User: A tyrosine sits among leucines and charged side chains at a mostly helical site on my target, a sigma-70 family RNA polymerase sigma factor from Lactobacillales, possibly a single domain of it.

Target: MKIYQYEDRLIQLSKELIFYLIKTGSTKEDAQDIAQEVFVKILETELILPVDKVRAWMYRVAIRKYLDLYRRKKRYSEIIEENFLSLPNWQLQPEQNELLYTALNQLDPSSASLLIMKYEQELSIKEMMSILDASESKIKSDLFRARKKLVQILEKEGY

Starting minibinder: PSLKERLEYAVYPKYHFTLFVKKVIIDLEGGDDEEGNEKKIKAAEKEVEREKQEALAKVRALN

This is the structural model for those sequences.
Amino acid sequence: MKIYQYEDRLIQLSKELIFYLIKTGSTKEDAQDIAQEVFVKILETELILPVDKVRAWMYRVAIRKYLDLYRRKKRYSEIIEENFLSLPNWQLQPEQNELLYTALNQLDPSSASLLIMKYEQELSIKEMMSILDASESKIKSDLFRARKKLVQILEKEGY
Amino acid sequence: PSLKERLEYAVYPKYHFTLFVKKVIIDLEGGDDEEGNEKKIKAAEKEVEREKQEALAKVRALN
């Protein structure tokens, strides 16, 4: 693989990754930071991966970093929420007009991530097992619960 | 961006939403029948793509 083809592919994947993280509920700033950290990790790691496995690897690293960041922010935000619950969220994300991502933002990040992996990124169950380091039965069970949660939200909103 | 361009940009999110939700419902209702679910999903993909192209053609025909 030529250097320019490799760089273009990584740039394209980084943009895809940023967009994916934003759709799962990340801020643009956090998504950009995570994508940069994933890129640095590729440069530091002397792994030789086939081009078609690089995408799954990048998602695995990015999702782990996002979930760790989310857990850290959740601990701090529990204190902040007591003081800031009255602020309307629509002022923070004026471009979030899509019904799907409005519904997905009502889910916990883990459930939203599963649904986006399965239905938007079209990852197979086997790919999800590798990304999440989880059994097939756990992935299927978690997907079942995530599907039910999404449908319940959509029914509540009259879809 | 022009009115025509704005209408075209509105088409893609609508049909993306429709297809995403159809797939979720098919898998939820079909359970472990993976082969049956895949058949229904492929049919839904074809139907939604046809509807999307019809909507785009309508928007593109505007002056």

How does the binder meet that tyrosine?

Model: Its first helix lies across the site, with F20, K23, V24 and D27 around the tyrosine, Y119. All structures and outcomes here come from computation, and real binding may differ. Mutations are always in the binder, and residues numbered above 63 belong to the target.

User: The first round is F17G/K23L/L28K. F17 touches L99, L100, L154 and Y159, K23 meets Y119 and pairs with E122, and L28 lies against F144, R147, K148 and V151. What happens?

Model: The modelled interaction gets much weaker, and the binder cannot be placed reliably. Losing two hydrophobic side chains and a salt bridge together is probably too much. The starting design remains the incumbent.

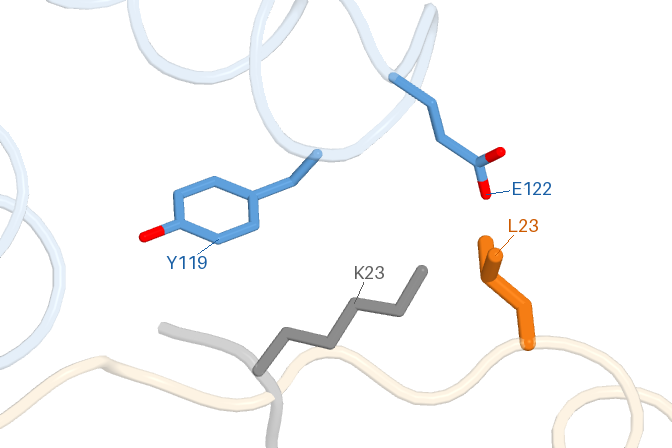
K23L overlaid on the earlier pose near Y119 and E122, with the old side chain gray, the new one orange and the target blue. In every panel, a dashed line is a polar contact in that particular model; only those that persist from model to model count as bonds in the text.

User: What about H16D/K23N? H16 rests on E120, while K23 has its salt bridge to E122.

Model: The pair is expected to hurt and is dropped. N23 keeps Y119 but loses the bridge, and D16 makes no lasting contact. Acidic E120 and E122 plausibly disfavor this shift toward negative charge.

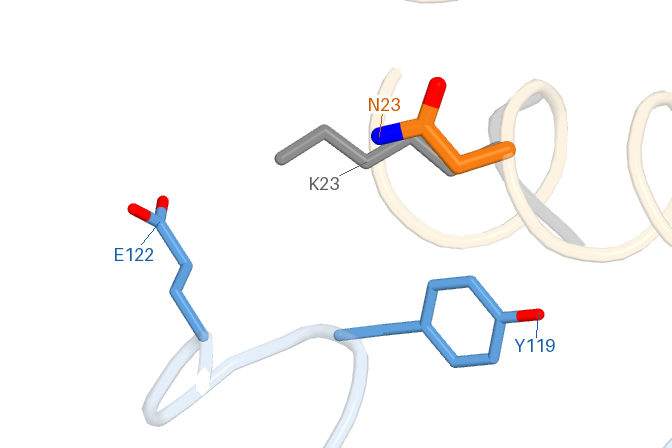
K23N beside Y119 and E122.

User: And F17A alone, removing the ring that touches L99, L100, L154 and Y159?

Model: It is expected to help and becomes the incumbent. The binder shifts, A17 touches only L100, and F20 loses L150. These reduced contacts don't explain the gain.

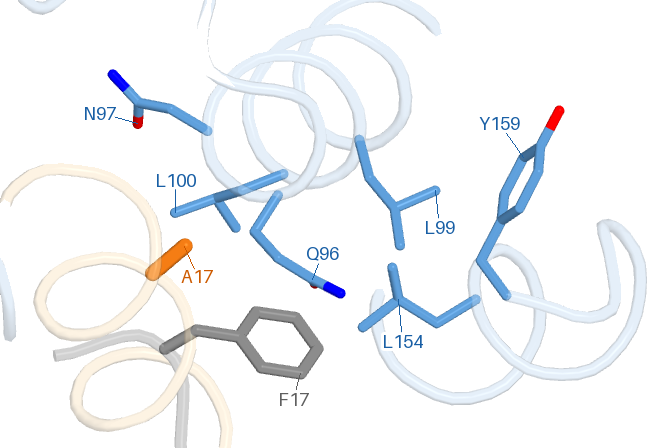
F17A with L99, L100, L154 and Y159.

User: Next is Y9I/H16K/F20L. Y9 has no regular partner, H16 hydrogen-bonds to E120, and F20 contacts L100, L104, L115, Y119 and E120.

Model: The modelled interaction gets weaker, so the incumbent stays. The pose moves, and L20 reaches only L100 and Y119. K16 forms a salt bridge with E120 but sits near the target's own K23, while I9 stays free. Lost packing and charge repulsion could both contribute.

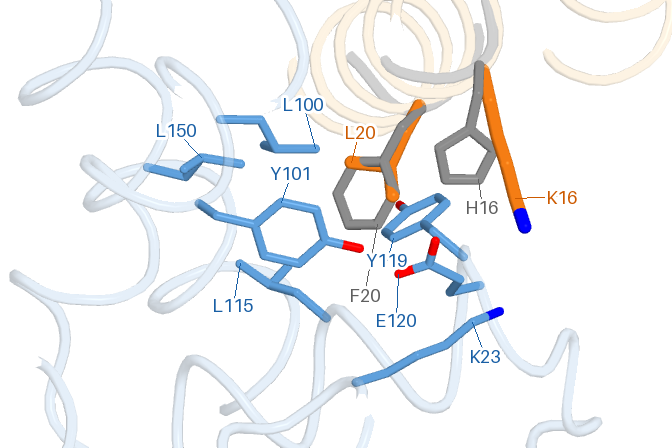
F20L and H16K among the target's K23, L100, L115, Y119 and E120.

User: How about A10K/P13D/A17F? A10 has no stable contact, P13 grazes N97, and A17 touches L100.

Model: Together they are expected to help, giving a new incumbent. In a shifted pose, D13 hydrogen-bonds to the backbone of E98 and L99, despite E98's like charge. F17 regains its original partners, F20 recovers L150, and K10 remains unengaged. Aspartate may seat the helix so that the ring fits better, though this round cannot divide the credit.

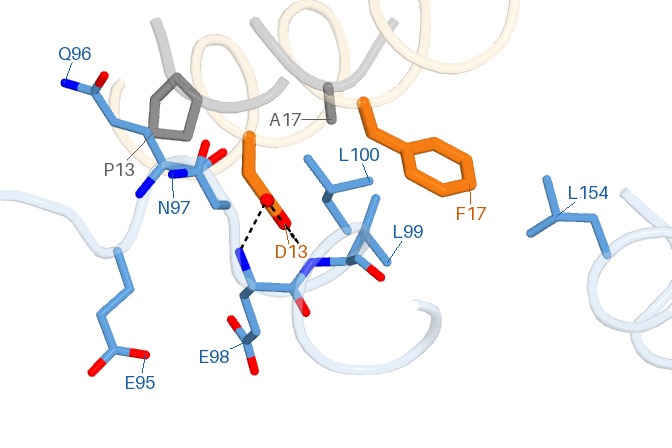
P13D and A17F near E98, L99, L100 and L154.

User: What does F20W/D27E/L28Y do? F20 touches L100, L115, Y119, E120 and L150. D27 hydrogen-bonds to Y119 and pairs with R147, and L28 meets F144, R147 and K148.

Model: It is expected to hurt and is not kept. Yet W20 adds L104 and a hydrogen bond to E120, E27 keeps the same partners, and Y28 adds V151. The contacts leave the loss unexplained.

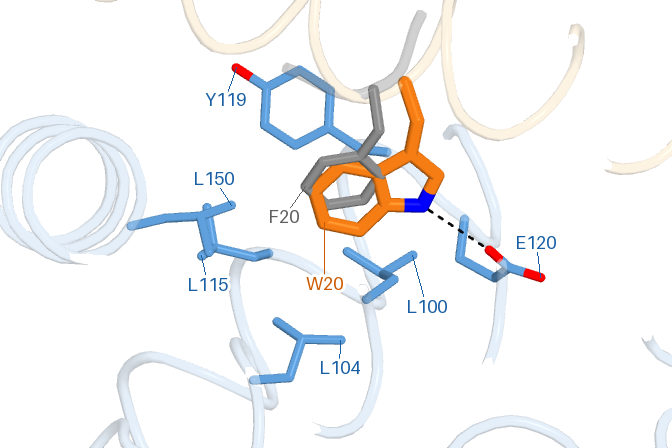
F20W among L100, L104, L115, Y119, E120 and L150.

User: Suppose we take F17W, with F17 again against L99, L100, L154 and Y159.

Model: The modelled interaction gets weaker, and phenylalanine stays. W17 meets N97, L100 and L104 instead, D13 loses its bond to L99, and F20 loses L150. The larger ring seemingly doesn't fit the same spot.

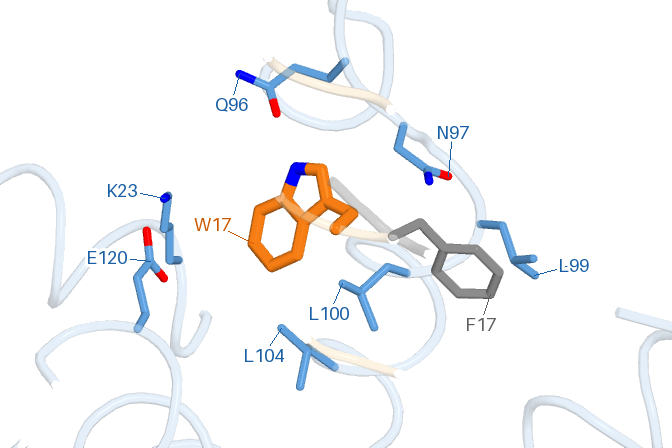
F17W near N97, L99, L100 and L104.

User: And Y12N, where the tyrosine has no persistent target contact?

Model: The prediction is essentially unchanged, as is the incumbent. N12 finds no partner either.

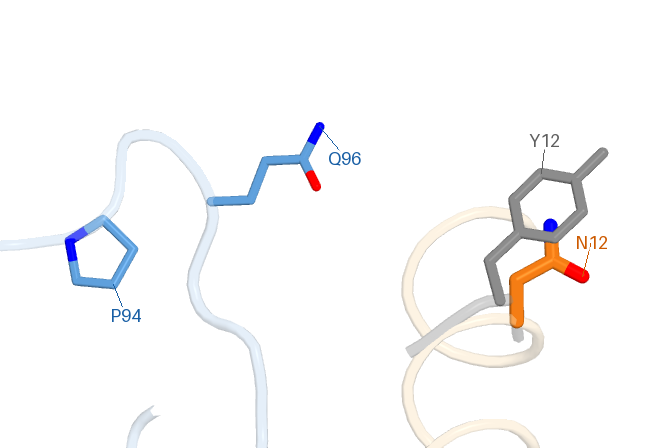
Y12N near P94 and Q96.

User: What about I25V? I25 only brushes V151.

Model: It is expected to be neutral and is left out. Valine brushes V151 too, so the missing carbon probably contributes little.

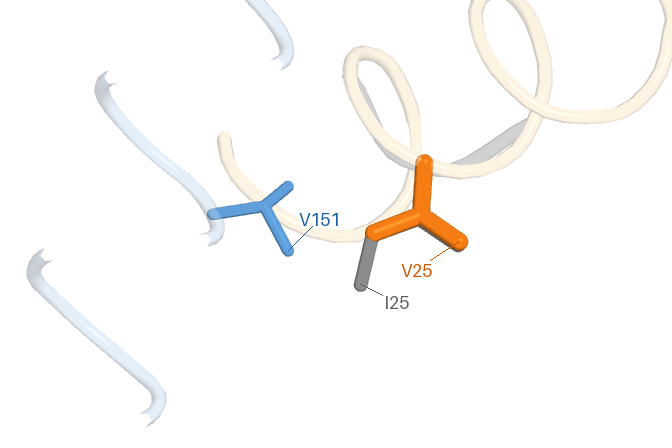
I25V beside V151.

User: Now Y9S/H16N/F20R. Y9 is free, H16 hydrogen-bonds to N97 and E120, and F20 sits among L100, L115, Y119, E120 and L150.

Model: This is expected to hurt badly and is discarded. No dependable binding arrangement emerges. Placing charged arginine among leucines is a likely cause, although H16N may share the blame.

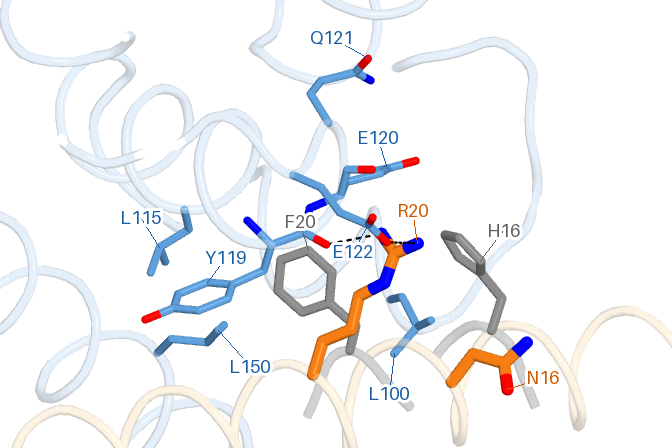
F20R and H16N near L100, L115, Y119, E120 and L150.

User: How does L28A fare? The leucine covers F144, R147 and K148.

Model: The modelled interaction gets weaker, so leucine stays. A28 reaches only R147, suggesting that a longer side chain is needed to cover F144 and the carbon stem of K148.

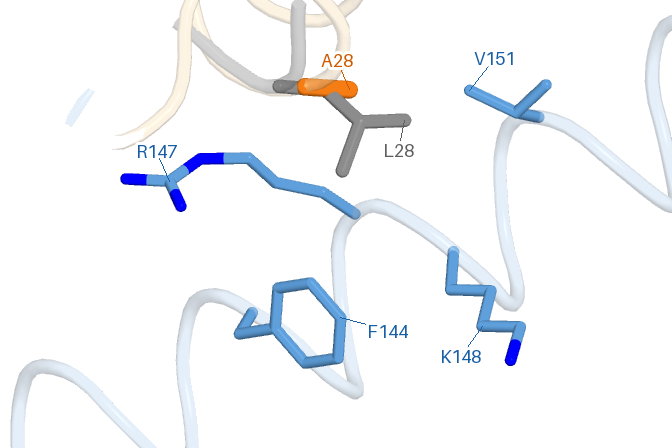
L28A with F144, R147, K148 and V151.

User: And D13H? D13 hydrogen-bonds to the backbone of E98 and L99.

Model: Histidine is expected to hurt and is passed over. It merely rests against E98, without either bond, and H16 loses its hydrogen bond to E120. Accepting bonds from backbone amides likely outweighs aspartate's repulsion from E98.

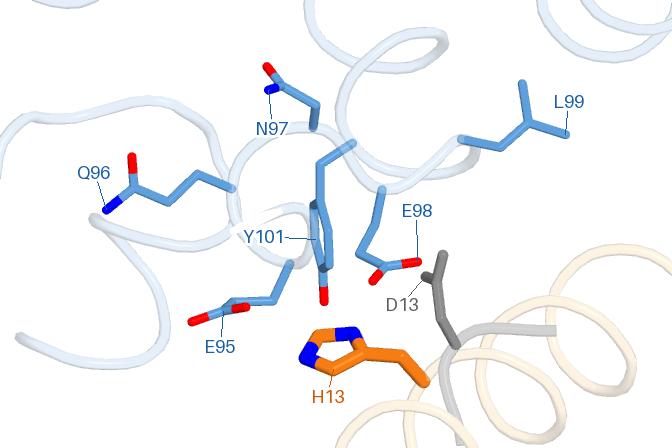
D13H near N97, E98 and L99.

User: What of D13N/F17M, replacing that backbone-bonded aspartate and the ring against L99, L100, L154 and Y159?

Model: The modelled interaction gets weaker, and neither is kept. N13 just skims Q96, M17 meets only E98 and L100, and the H16–E120 hydrogen bond and F20–L150 contact disappear. Either substitution could be unseating this end of the helix.

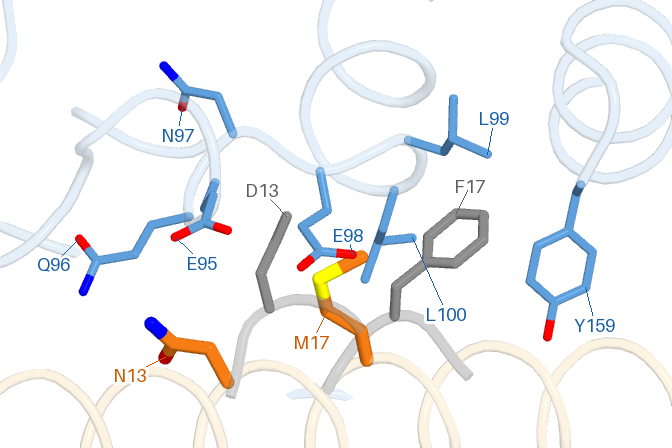
F17M and D13N near Q96, E98, L99 and L100.

User: Then Y9I by itself, where Y9 holds no target residue?

Model: No real change is expected, and the incumbent stands. I9 is equally unengaged, which suggests that the earlier Y9I/H16K/F20L loss comes from the other two mutations.

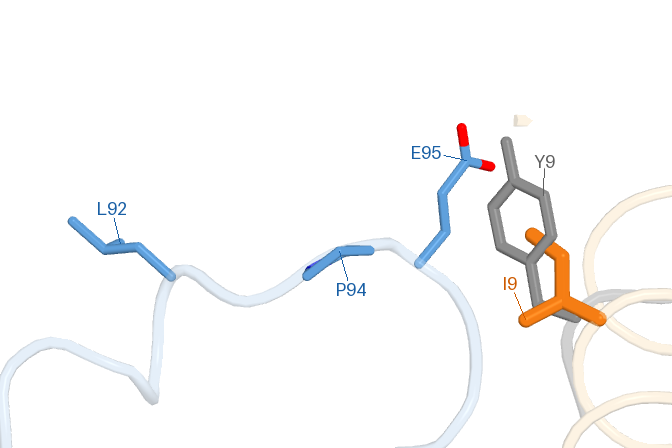
Y9I near L92, P94 and E95.

User: Consider F17M/F20L/D27A. Both rings touch L100 and neighboring leucines, while D27 holds Y119 and R147.

Model: The modelled interaction gets far weaker, with no trustworthy placement, so the set is dropped. Removing both rings and a salt bridge probably leaves too little to hold the helix.

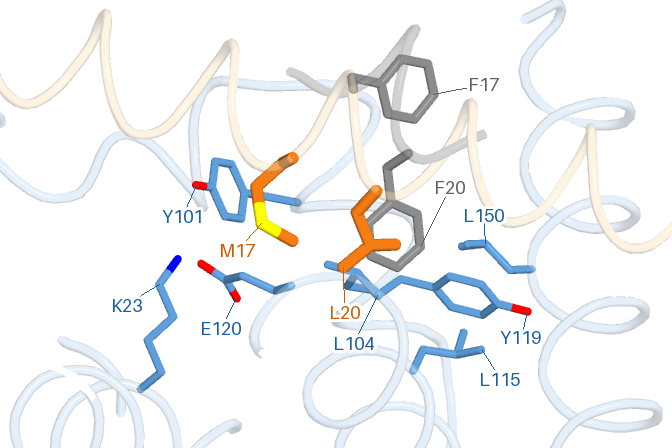
F20L and F17M near L104, L115, Y119 and L150.

User: What about F17N, at the spot lined by L99, L100, L154 and Y159?

Model: It is expected to hurt severely, and F17 stays. The binder has no well-defined position on the target. A polar amide presumably suits these oily neighbors poorly, unlike nonpolar alanine or phenylalanine.

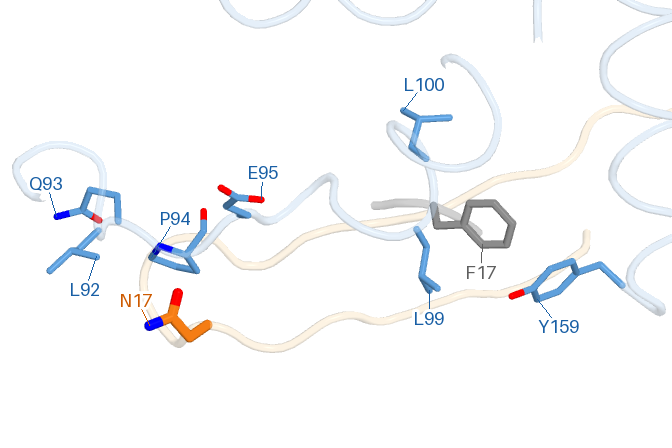
F17N overlaid on the earlier pose near L99, L100 and Y159.

User: And K10E/E34P? K10 has no lasting partner, and E34, in the second helix, forms a salt bridge with K140.

Model: The modelled interaction gets stronger, and this becomes the incumbent. Neither new residue holds the target, but the binder's loop residue D32 takes over the bridge to K140. Proline may favor that arrangement, though its effect cannot be separated from that of K10E.

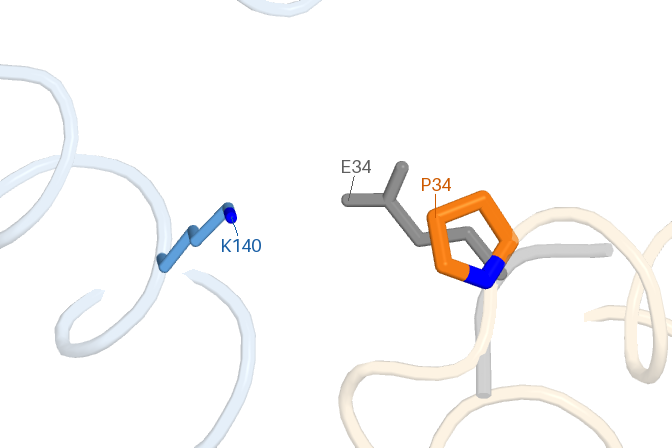
E34P near K140.

User: Which design is best overall?

Model: That one, which amounts to A10E/P13D/E34P relative to the start. Its predicted interaction is much stronger, and its interface is modelled with confidence.

Final sequence: PSLKERLEYEVYDKYHFTLFVKKVIIDLEGGDDPEGNEKKIKAAEKEVEREKQEALAKVRALN

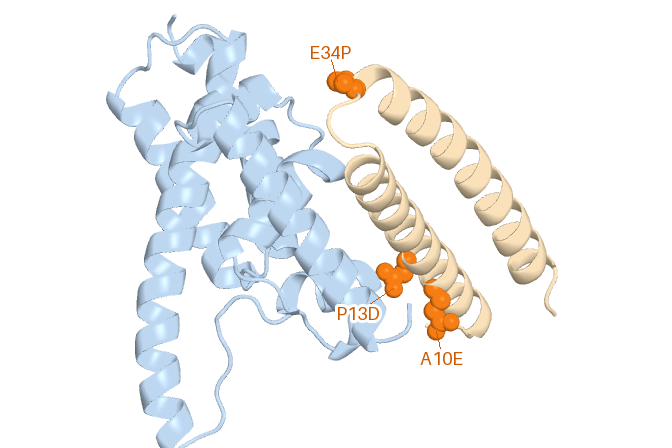
The final complex, with the target pale blue, the binder pale orange and side chains that differ from the start as orange spheres.

User: So what does this target want from a binder?

Model: The predictions favor a helix with a hydrophobic stripe: phenylalanines at 17 and 20 against the leucine patch, valines at 21 and 24, and leucine at 28 over F144. Alanine at 17 is preferred while 13 is proline, but the best design pairs F17 with D13, which bonds to the target's backbone.

Polar partners border the stripe: H16 for E120, K23 for E122, D27 for Y119 and R147, and D32 for K140. Support for these is less direct, since none is changed alone. Positions 9, 12 and 25 tolerate the substitutions tried.

The predictions argue against asparagine or tryptophan at 17, histidine at 13 and alanine at 28. Combinations that replace F20 or K23 also fare worse, and extra contacts from bulkier side chains do not guarantee a stronger modelled interaction.